The target is a GIY-YIG domain-containing protein.

Target sequence: MSEQTSIWFLYVIRTAKQSLYTGITTDVQRRLRQHQNNKGAKHLKGHQDLKVVYQVKVGGRSLALKLEYRIKHLSKKDKEALIIQSPDLNNLLKLLDK

Starting binder: QIFSEQQILDLAENLRDLVEEFFDDPNISLDEVERELRKFLENEPYSSAKRKVMINGKPVYMFLKDGVLYFEVNGSLYRVKDGFLIRVQ

Structure prediction before any mutation:
């Protein structure tokens, strides 16, 4: 399937316990509701006050997957710094030294 | 079950998350999960046979029962509803 038929976003969710979850999706609002309603999601289990603390439009799925991987491997400190900066795609790519 | 493209993508993400959590492996490929899920659905539209699928070296069992898709991961059983995973056992 062509990446050009869907627009992908990268997002970060903060839990009530202050942990961070990184994901990609084509619809951030729908995905957030799924996490809030899906009691089977182990690392998000029991978190009713999930909040999207960062999102960015990426475009293609391939790039979104690369960015998701890179952000998942950031330290908590570096993820928090990323959230504060709230970069657009171009600045995110510069931060991660692609 | 018949899944829309968006439901398949959401299901792949949910299954990827589940496998990452159960096996403590944060690097499960979403592409691999989606590919194996699509392959199962294309090849097993009417089969109830439980299939062992290896995803990044982790066993995931998939089967259809009465038109409902199930996953078994690390001994826990989930059924699929509207792209969500619902624990059964």
């Amino acid at each position: 399937m062509s990446e050009q038929t869907s627009i992908w976003f990268l997002y970060v969710i903060r839990t009530a316990k202050q942990s961070l979850y990184t994901g990609i999706t084509t619809d951030v609002q729908r995905r957030l509701r799924q996490h809030q309603n899906n009691k089977g999601a182990k690392h998000l289990k029991g978190h009713q006050d999930l909040k999207v603390v960062y999102q960015v439009k990426v475009g293609g799925r391939s790039l979104a997957l690369k960015l998701e991987y890179r952000i998942k491997h950031l330290s908590k400190k570096d993820k928090e710094a990323l959230i504060i900066q709230s970069p657009d795609l171009n600045n995110l790519l510069k931060l991660l030294d692609k | 079950q018949i899944f829309s493209e968006q439901q398949i993508l959401d299901l792949a993400e949910n299954l990827r998350d589940l496998v990452e959590e159960f096996f403590d492996d944060p690097n499960i490929s979403l592409d691999e999960v989606e590919r194996e899920l699509r392959k199962f659905l294309e090849n097993e539209p009417y089969s109830s046979a439980k299939r062992k699928v290896m995803i990044n070296g982790k066993p995931v069992y998939m089967f259809l029962k009465d038109g409902v898709l199930y996953f078994e991961v690390n001994g826990s059983l989930y059924r699929v509803k509207d792209g969500f995973l619902i624990r059964v056992q």

Every structure and every change in binding I describe is a computed prediction, not a measurement.

## Design 1: E21M and E34R

If the binder is given E21M and E34R, it will likely bind the target worse than the starting design, our first baseline. In that baseline, E21 on helix 1 rests against the target's H43, and E34 on helix 2 forms a salt bridge with the target's R61. The mutant cannot be placed reliably, so its contacts are unknown. Arginine facing arginine could repel, but either mutation may be responsible.

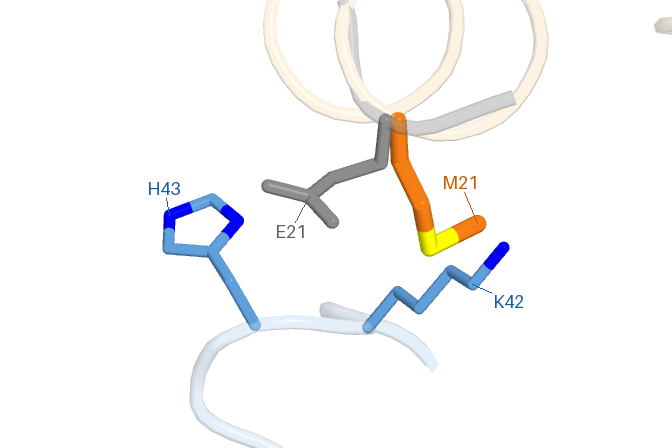
E21M overlaid on the baseline pose near target K42 and H43, with the old side chain gray, the new one orange and target residues blue. The close-ups each come from a single predicted structure, whose polar contacts are dashed; the text goes by what most predictions agree on, which may be fewer bonds.

## Design 2: Q6G and E21A

The binder bearing Q6G and E21A is predicted to underperform the baseline. Q6, on helix 1, only grazes the target's T26 and R30, while E21 meets its H43. No dependable complex emerges. Glycine may loosen the helix, and alanine may be too short to reach the histidine.

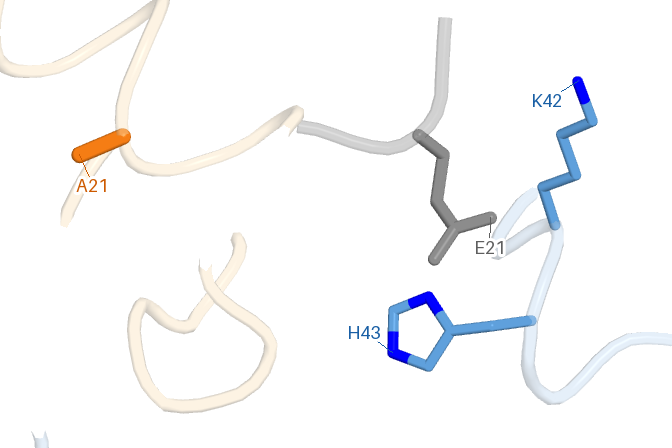
E21A overlaid on the baseline pose, with target K42 and H43.

## Design 3: E13M and L30D

With E13M and L30D in place, the target is expected to be engaged worse than by the baseline. On helix 1, E13 lies along the target's R31 and pairs with its charge; on helix 2, L30 touches the target's I24. The mutant's placement is uncertain, but putting a carboxylate against a hydrophobic side chain is a plausible cost.

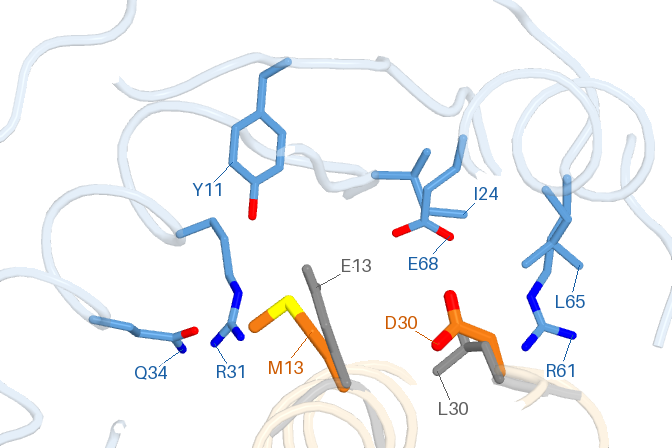
E13M and L30D overlaid on the baseline pose, with target residues including I24, R31, R61 and L65.

## Design 4: E21A and D31N

My guess, from the prediction, is that E21A with D31N weakens binding. Together they remove the glutamate beside the target's H43 and the helix 2 charge that pairs with the target's R61. Again there is no trustworthy pose. Every replacement of E21 so far accompanies a loss, though always alongside another mutation.

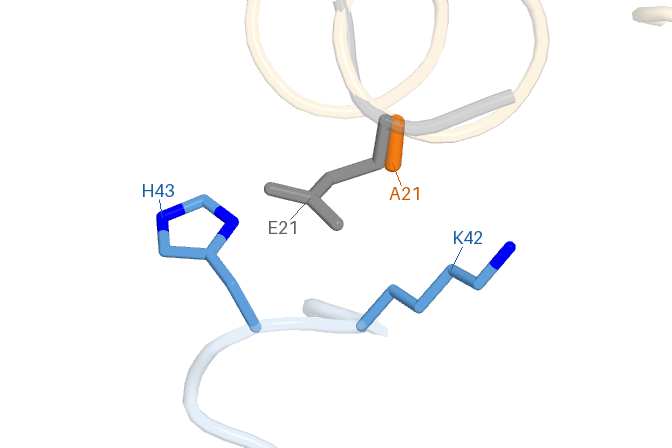
E21A overlaid on the baseline pose beside target K42 and H43.

## Design 5: N14D and R87A

The N14D, R87A mutant is predicted to be strongly affinity-enhancing. On helix 1, N14 hydrogen-bonds to the target's R31. The aspartate instead forms salt bridges with the target's R30 and R31 and leans on its Q34. The binder shifts: E13 reaches target W8, D17 and E20 gain hydrogen bonds to target N38 and Y21, respectively, and D10 loses its hydrogen bond to target Q34.

Position 87, on strand 5, has no lasting target contact either way. I suspect the new acid beside the arginines matters most, although removing a positive charge could also help. Both mutations enter the baseline.

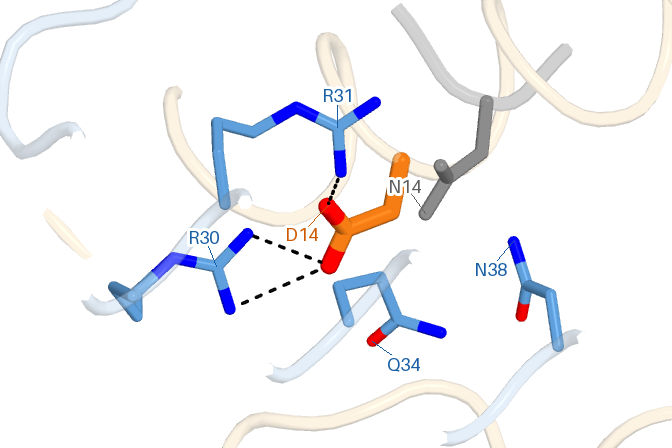
N14D with target R30, R31, Q34 and N38.

## Design 6: D14S, L18Y and F84Y

Give the binder D14S, L18Y and F84Y, and it is expected to bind far worse than the baseline. Serine cannot make D14's salt bridges with the target's R30 and R31. L18, on helix 1, only brushes target N38, and F84, on strand 5, lies against target R30, R33 and Q34. With no reliable structure, the lost charge is my leading suspect, though the tyrosines may contribute.

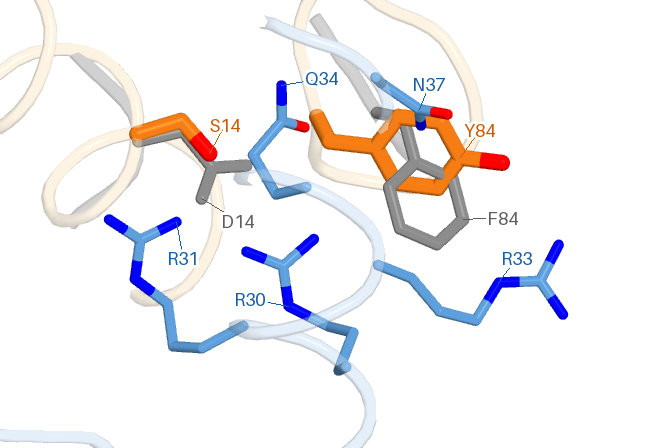
F84Y and D14S overlaid on the baseline pose, with target R30, R31, R33, Q34 and N37.

## Design 7: E13T and R16Y

The binder bearing E13T and R16Y falls below the baseline in the prediction. E13 touches the target's W8, T25 and R31, with a hydrogen bond to T25 and a salt bridge to R31; threonine keeps only a packing contact with R31. R16, also on helix 1, pairs with target E68 while sitting near the like charge of target K72. Tyrosine hydrogen-bonds to both, which looks tidy but surrenders the salt bridge. Hydrogen bonds from D17 to target N38 and from the P26 backbone to target K72 also disappear. Relieving the repulsion apparently does not repay these losses.

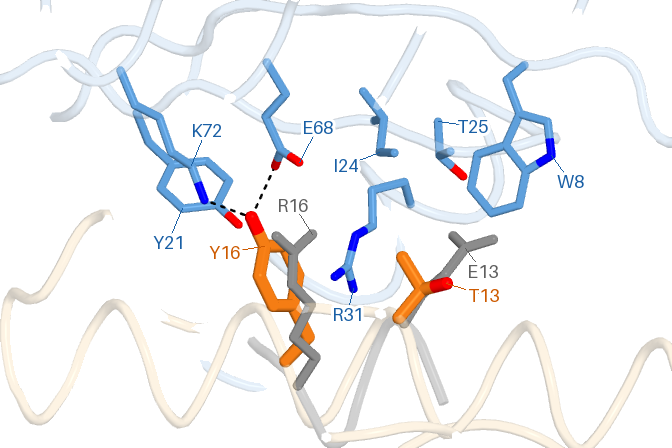
E13T and R16Y with target residues including W8, T25, R31, E68 and K72.

## Design 8: F22H, L30E and Y78R

With F22H, L30E and Y78R in place, modelled binding is far poorer than the baseline's. The original residues all make packing contacts: F22 on helix 1 with target H43, L30 with target W8 and L65, and Y78 on strand 4 with target A41. The mutant finds no convincing position. An acid at 30 again seems ill suited to its hydrophobic neighbors, but the other mutations could matter too.

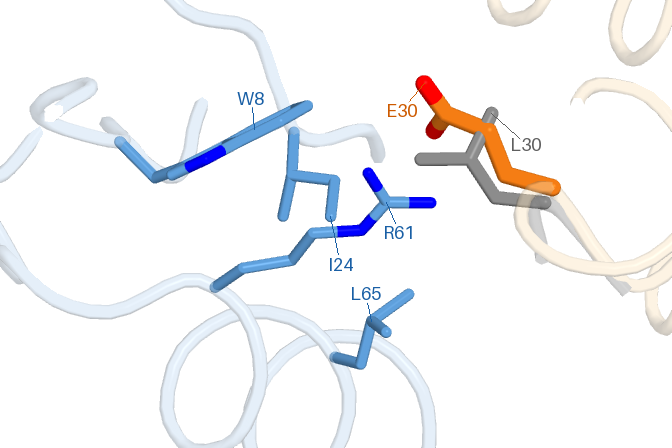
L30E overlaid on the baseline pose, with target W8, I24, R61 and L65.

## Design 9: E13L and D31N

I expect E13L with D31N to strengthen binding. Leucine keeps only the packing against the target's R31, giving up E13's salt bridge and its contacts with target W8 and T25. N31 trades a salt bridge with target R61 for a hydrogen bond. The pose moves, bringing Q6 into packing and hydrogen bonding with target R30. D14 gains a hydrogen bond to target N38 but loses target R30 and Q34, and D17 loses a hydrogen bond to target H35.

These contacts do not readily explain the gain. Both mutations carry forward, and since D31N is tolerated here, E21A looks the likelier problem in design 4.

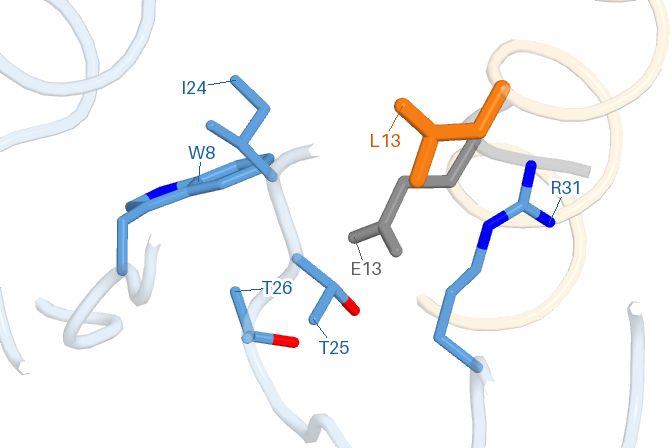
E13L with target W8, I24, T25, T26 and R31.

## Design 10: L13Y and R16N

The L13Y, R16N mutant is computed to be strongly affinity-reducing. In the baseline, L13 sits against the target's R31, and R16 pairs with the target's E68. The new complex is too uncertain to inspect. Tyrosine may crowd position 13, and asparagine, like tyrosine at 16 earlier, cannot keep the salt bridge.

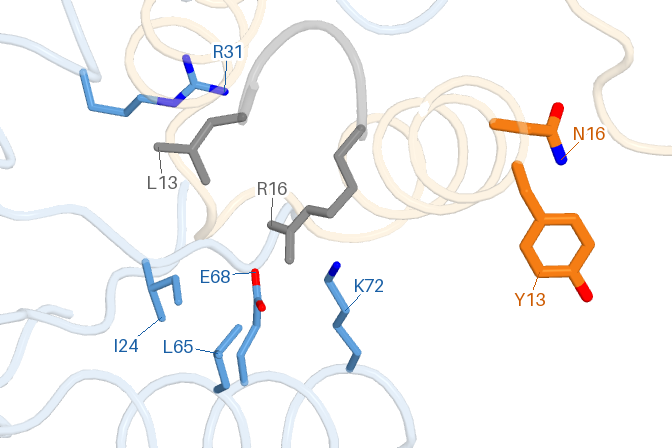
L13Y and R16N overlaid on the baseline pose, with target I24, R31, L65, E68 and K72.

## Design 11: F84Y and L85W

If the binder receives F84Y and L85W, it is predicted to bind about as well as the baseline. On strand 5, tyrosine preserves F84's contacts with the target's Q34 and N37. L85's backbone hydrogen bond to target N38 gives way to a tryptophan that merely skims N38 and K39. E21 gains a hydrogen bond to target H43, while Q6 loses its hydrogen bond to target R30 and L13 its contact with target R31. Neither mutation is kept, but F84Y now seems an unlikely cause of design 6's loss.

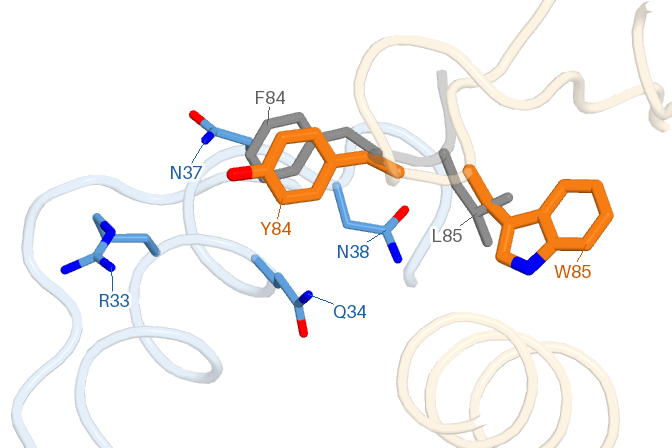
F84Y and L85W with target R33, Q34, N37 and N38.

## Design 12: L30S and E34S

The binder bearing L30S and E34S is predicted to fall far short of the baseline. S30 hydrogen-bonds to the target's R61 in place of leucine's contact with target L65. S34 hardly reaches R61, where glutamate makes a salt bridge. The binder moves: Q6 leaves target R30 for S6, L9 and L13 meet target R61 and I24, and D14 loses target N38. I infer that helix 2 needs more hydrophobic bulk, more charge, or both, than serines offer.

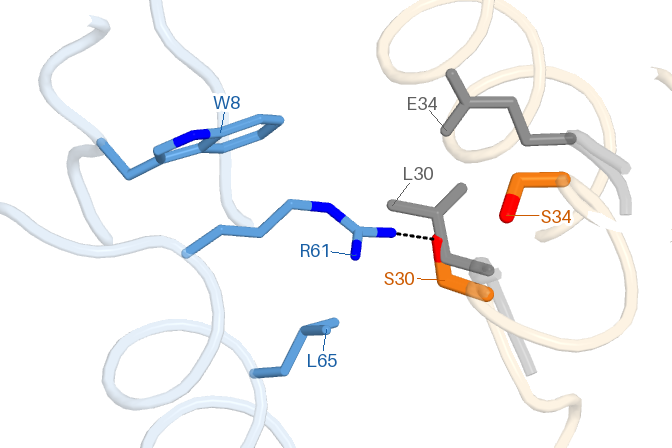
L30S and E34S with target W8, R61 and L65.

## Design 13: A12I, N27D and F84V

With A12I, N27D and F84V in place, the target is predicted to be engaged better than by the baseline. On helix 1, I12 just reaches the target's R61, where alanine has no persistent contact. In the loop after that helix, N27 only grazes target Y69 and H73, whereas D27 settles against Y69 and hydrogen-bonds to H73. V84 gives up phenylalanine's contacts with target Q34 and N37. L13 gains target T25, while D14 and the L85 backbone lose their hydrogen bonds to target N38.

A firmer loop contact may outweigh what strand 5 loses, though no mutation is tested alone. All three join the baseline.

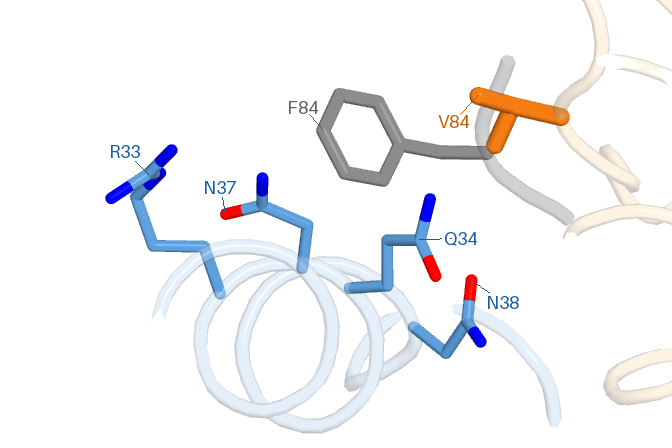
F84V with target R33, Q34, N37 and N38.

## Design 14: Q6E, L13T and L30W

My reading of the prediction is that Q6E, L13T and L30W together greatly weaken binding. E6 turns a packing contact with the target's R30 into a salt bridge, and W30 touches target R61 as well as L65. But T13 loses leucine's contact with target T25 and only skirts target I24 and R31. D17's salt bridge to target R31 and N31's hydrogen bond to target R61 also go. Threonine may be too small at 13, or tryptophan too large at 30.

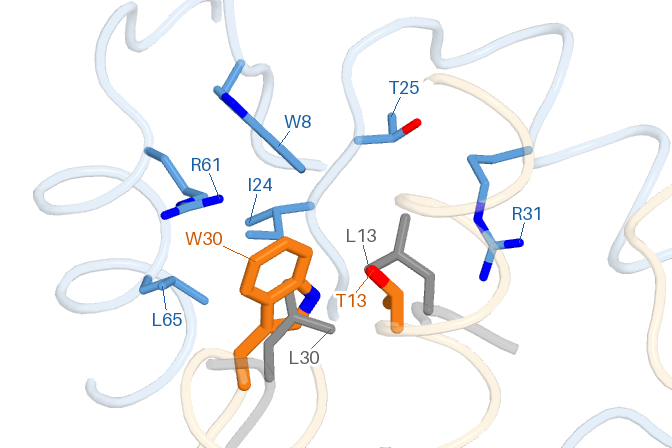
L30W and L13T with target W8, I24, T25, R31, R61 and L65.

## Design 15: L30F and V60L

The L30F, V60L mutant is classed as roughly affinity-neutral in the prediction. Phenylalanine keeps the contact with the target's L65 and adds its W8 and R61, while L13 loses target T25. Position 60, on strand 2, stays clear of the target. Position 30 seems to accept another moderately large hydrophobic residue without obvious benefit, and the baseline stands.

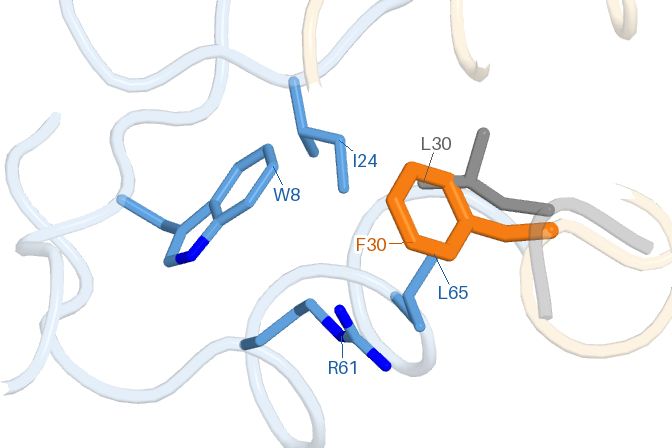
L30F with target W8, I24, R61 and L65.

## Design 16: L9I and E21A

Given L9I and E21A, the binder is expected to bind worse than the baseline. On helix 1, isoleucine retains L9's contact with the target's W8. A21 touches target K42 instead of H43, and D17 no longer lies against target Y21. Since the contact at 9 survives, this adds to the case for glutamate at 21.

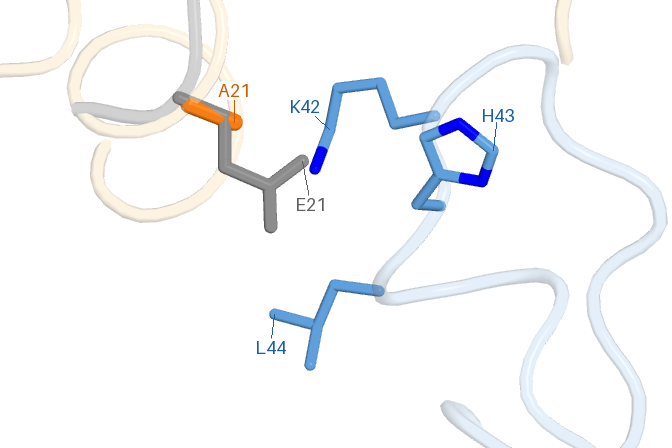
E21A with target K42, H43 and L44.

## Design 17: F22M and I86E

The binder bearing F22M and I86E is predicted to perform like the baseline. Position 22 now has no stable target contact as either phenylalanine or methionine. On strand 5, E86 reaches the target's K39, which isoleucine does not. L9 and Y78 pick up target T26 and G40, while D10 loses a hydrogen bond to target Q34. These changes appear to balance, and neither mutation is kept.

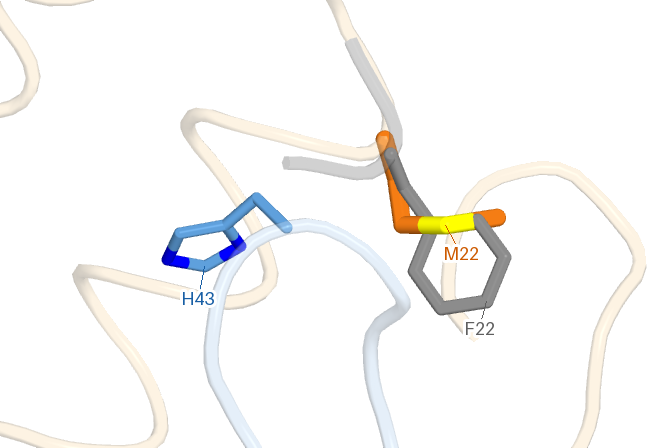
F22M with target H43.

## What this target wants

The best binder is design 13, carrying A12I, E13L, N14D, N27D, D31N, F84V and R87A. It has a confidently modelled interface and is predicted to bind far better than the starting design.

Final binder: QIFSEQQILDLILDLRDLVEEFFDDPDISLNEVERELRKFLENEPYSSAKRKVMINGKPVYMFLKDGVLYFEVNGSLYRVKDGVLIAVQ

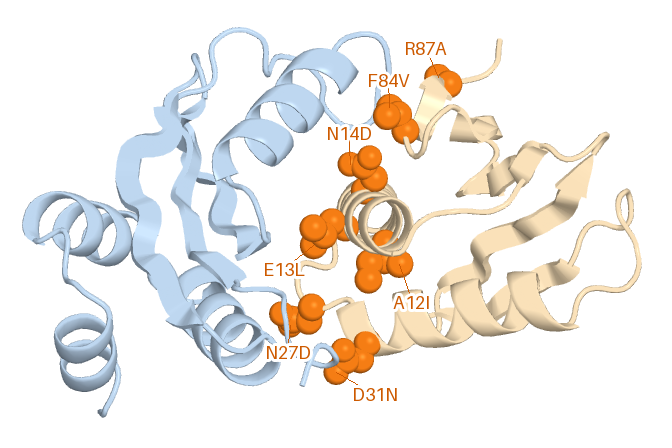
The whole final complex, with the target pale blue, the binder pale orange and side chains that differ from the start as orange spheres.

The predictions favor a helix 1 whose charges complement the target: D10 against target R30, D14 and D17 against R31, E20 against K72, and R16 against E68. Glutamate is preferred at 21, beside target H43. Among these charges, L9 and L13 supply packing against target W8 and T25. In the loop, the P26 backbone hydrogen-bonds to target K72, and D27 meets target Y69 and H73. Helix 2 does best with leucine or phenylalanine at 30 against target L65, and with N31 and E34 facing target R61. Strand 5 appears more forgiving.

Because the mutations come in groups, the cautions are inferences. The predictions argue against removing the charge at 14, 16, 21 or 34, placing threonine or tyrosine at 13, and putting an acid, serine or tryptophan at 30. They favor preserving this arrangement as a whole over adding a contact at its expense.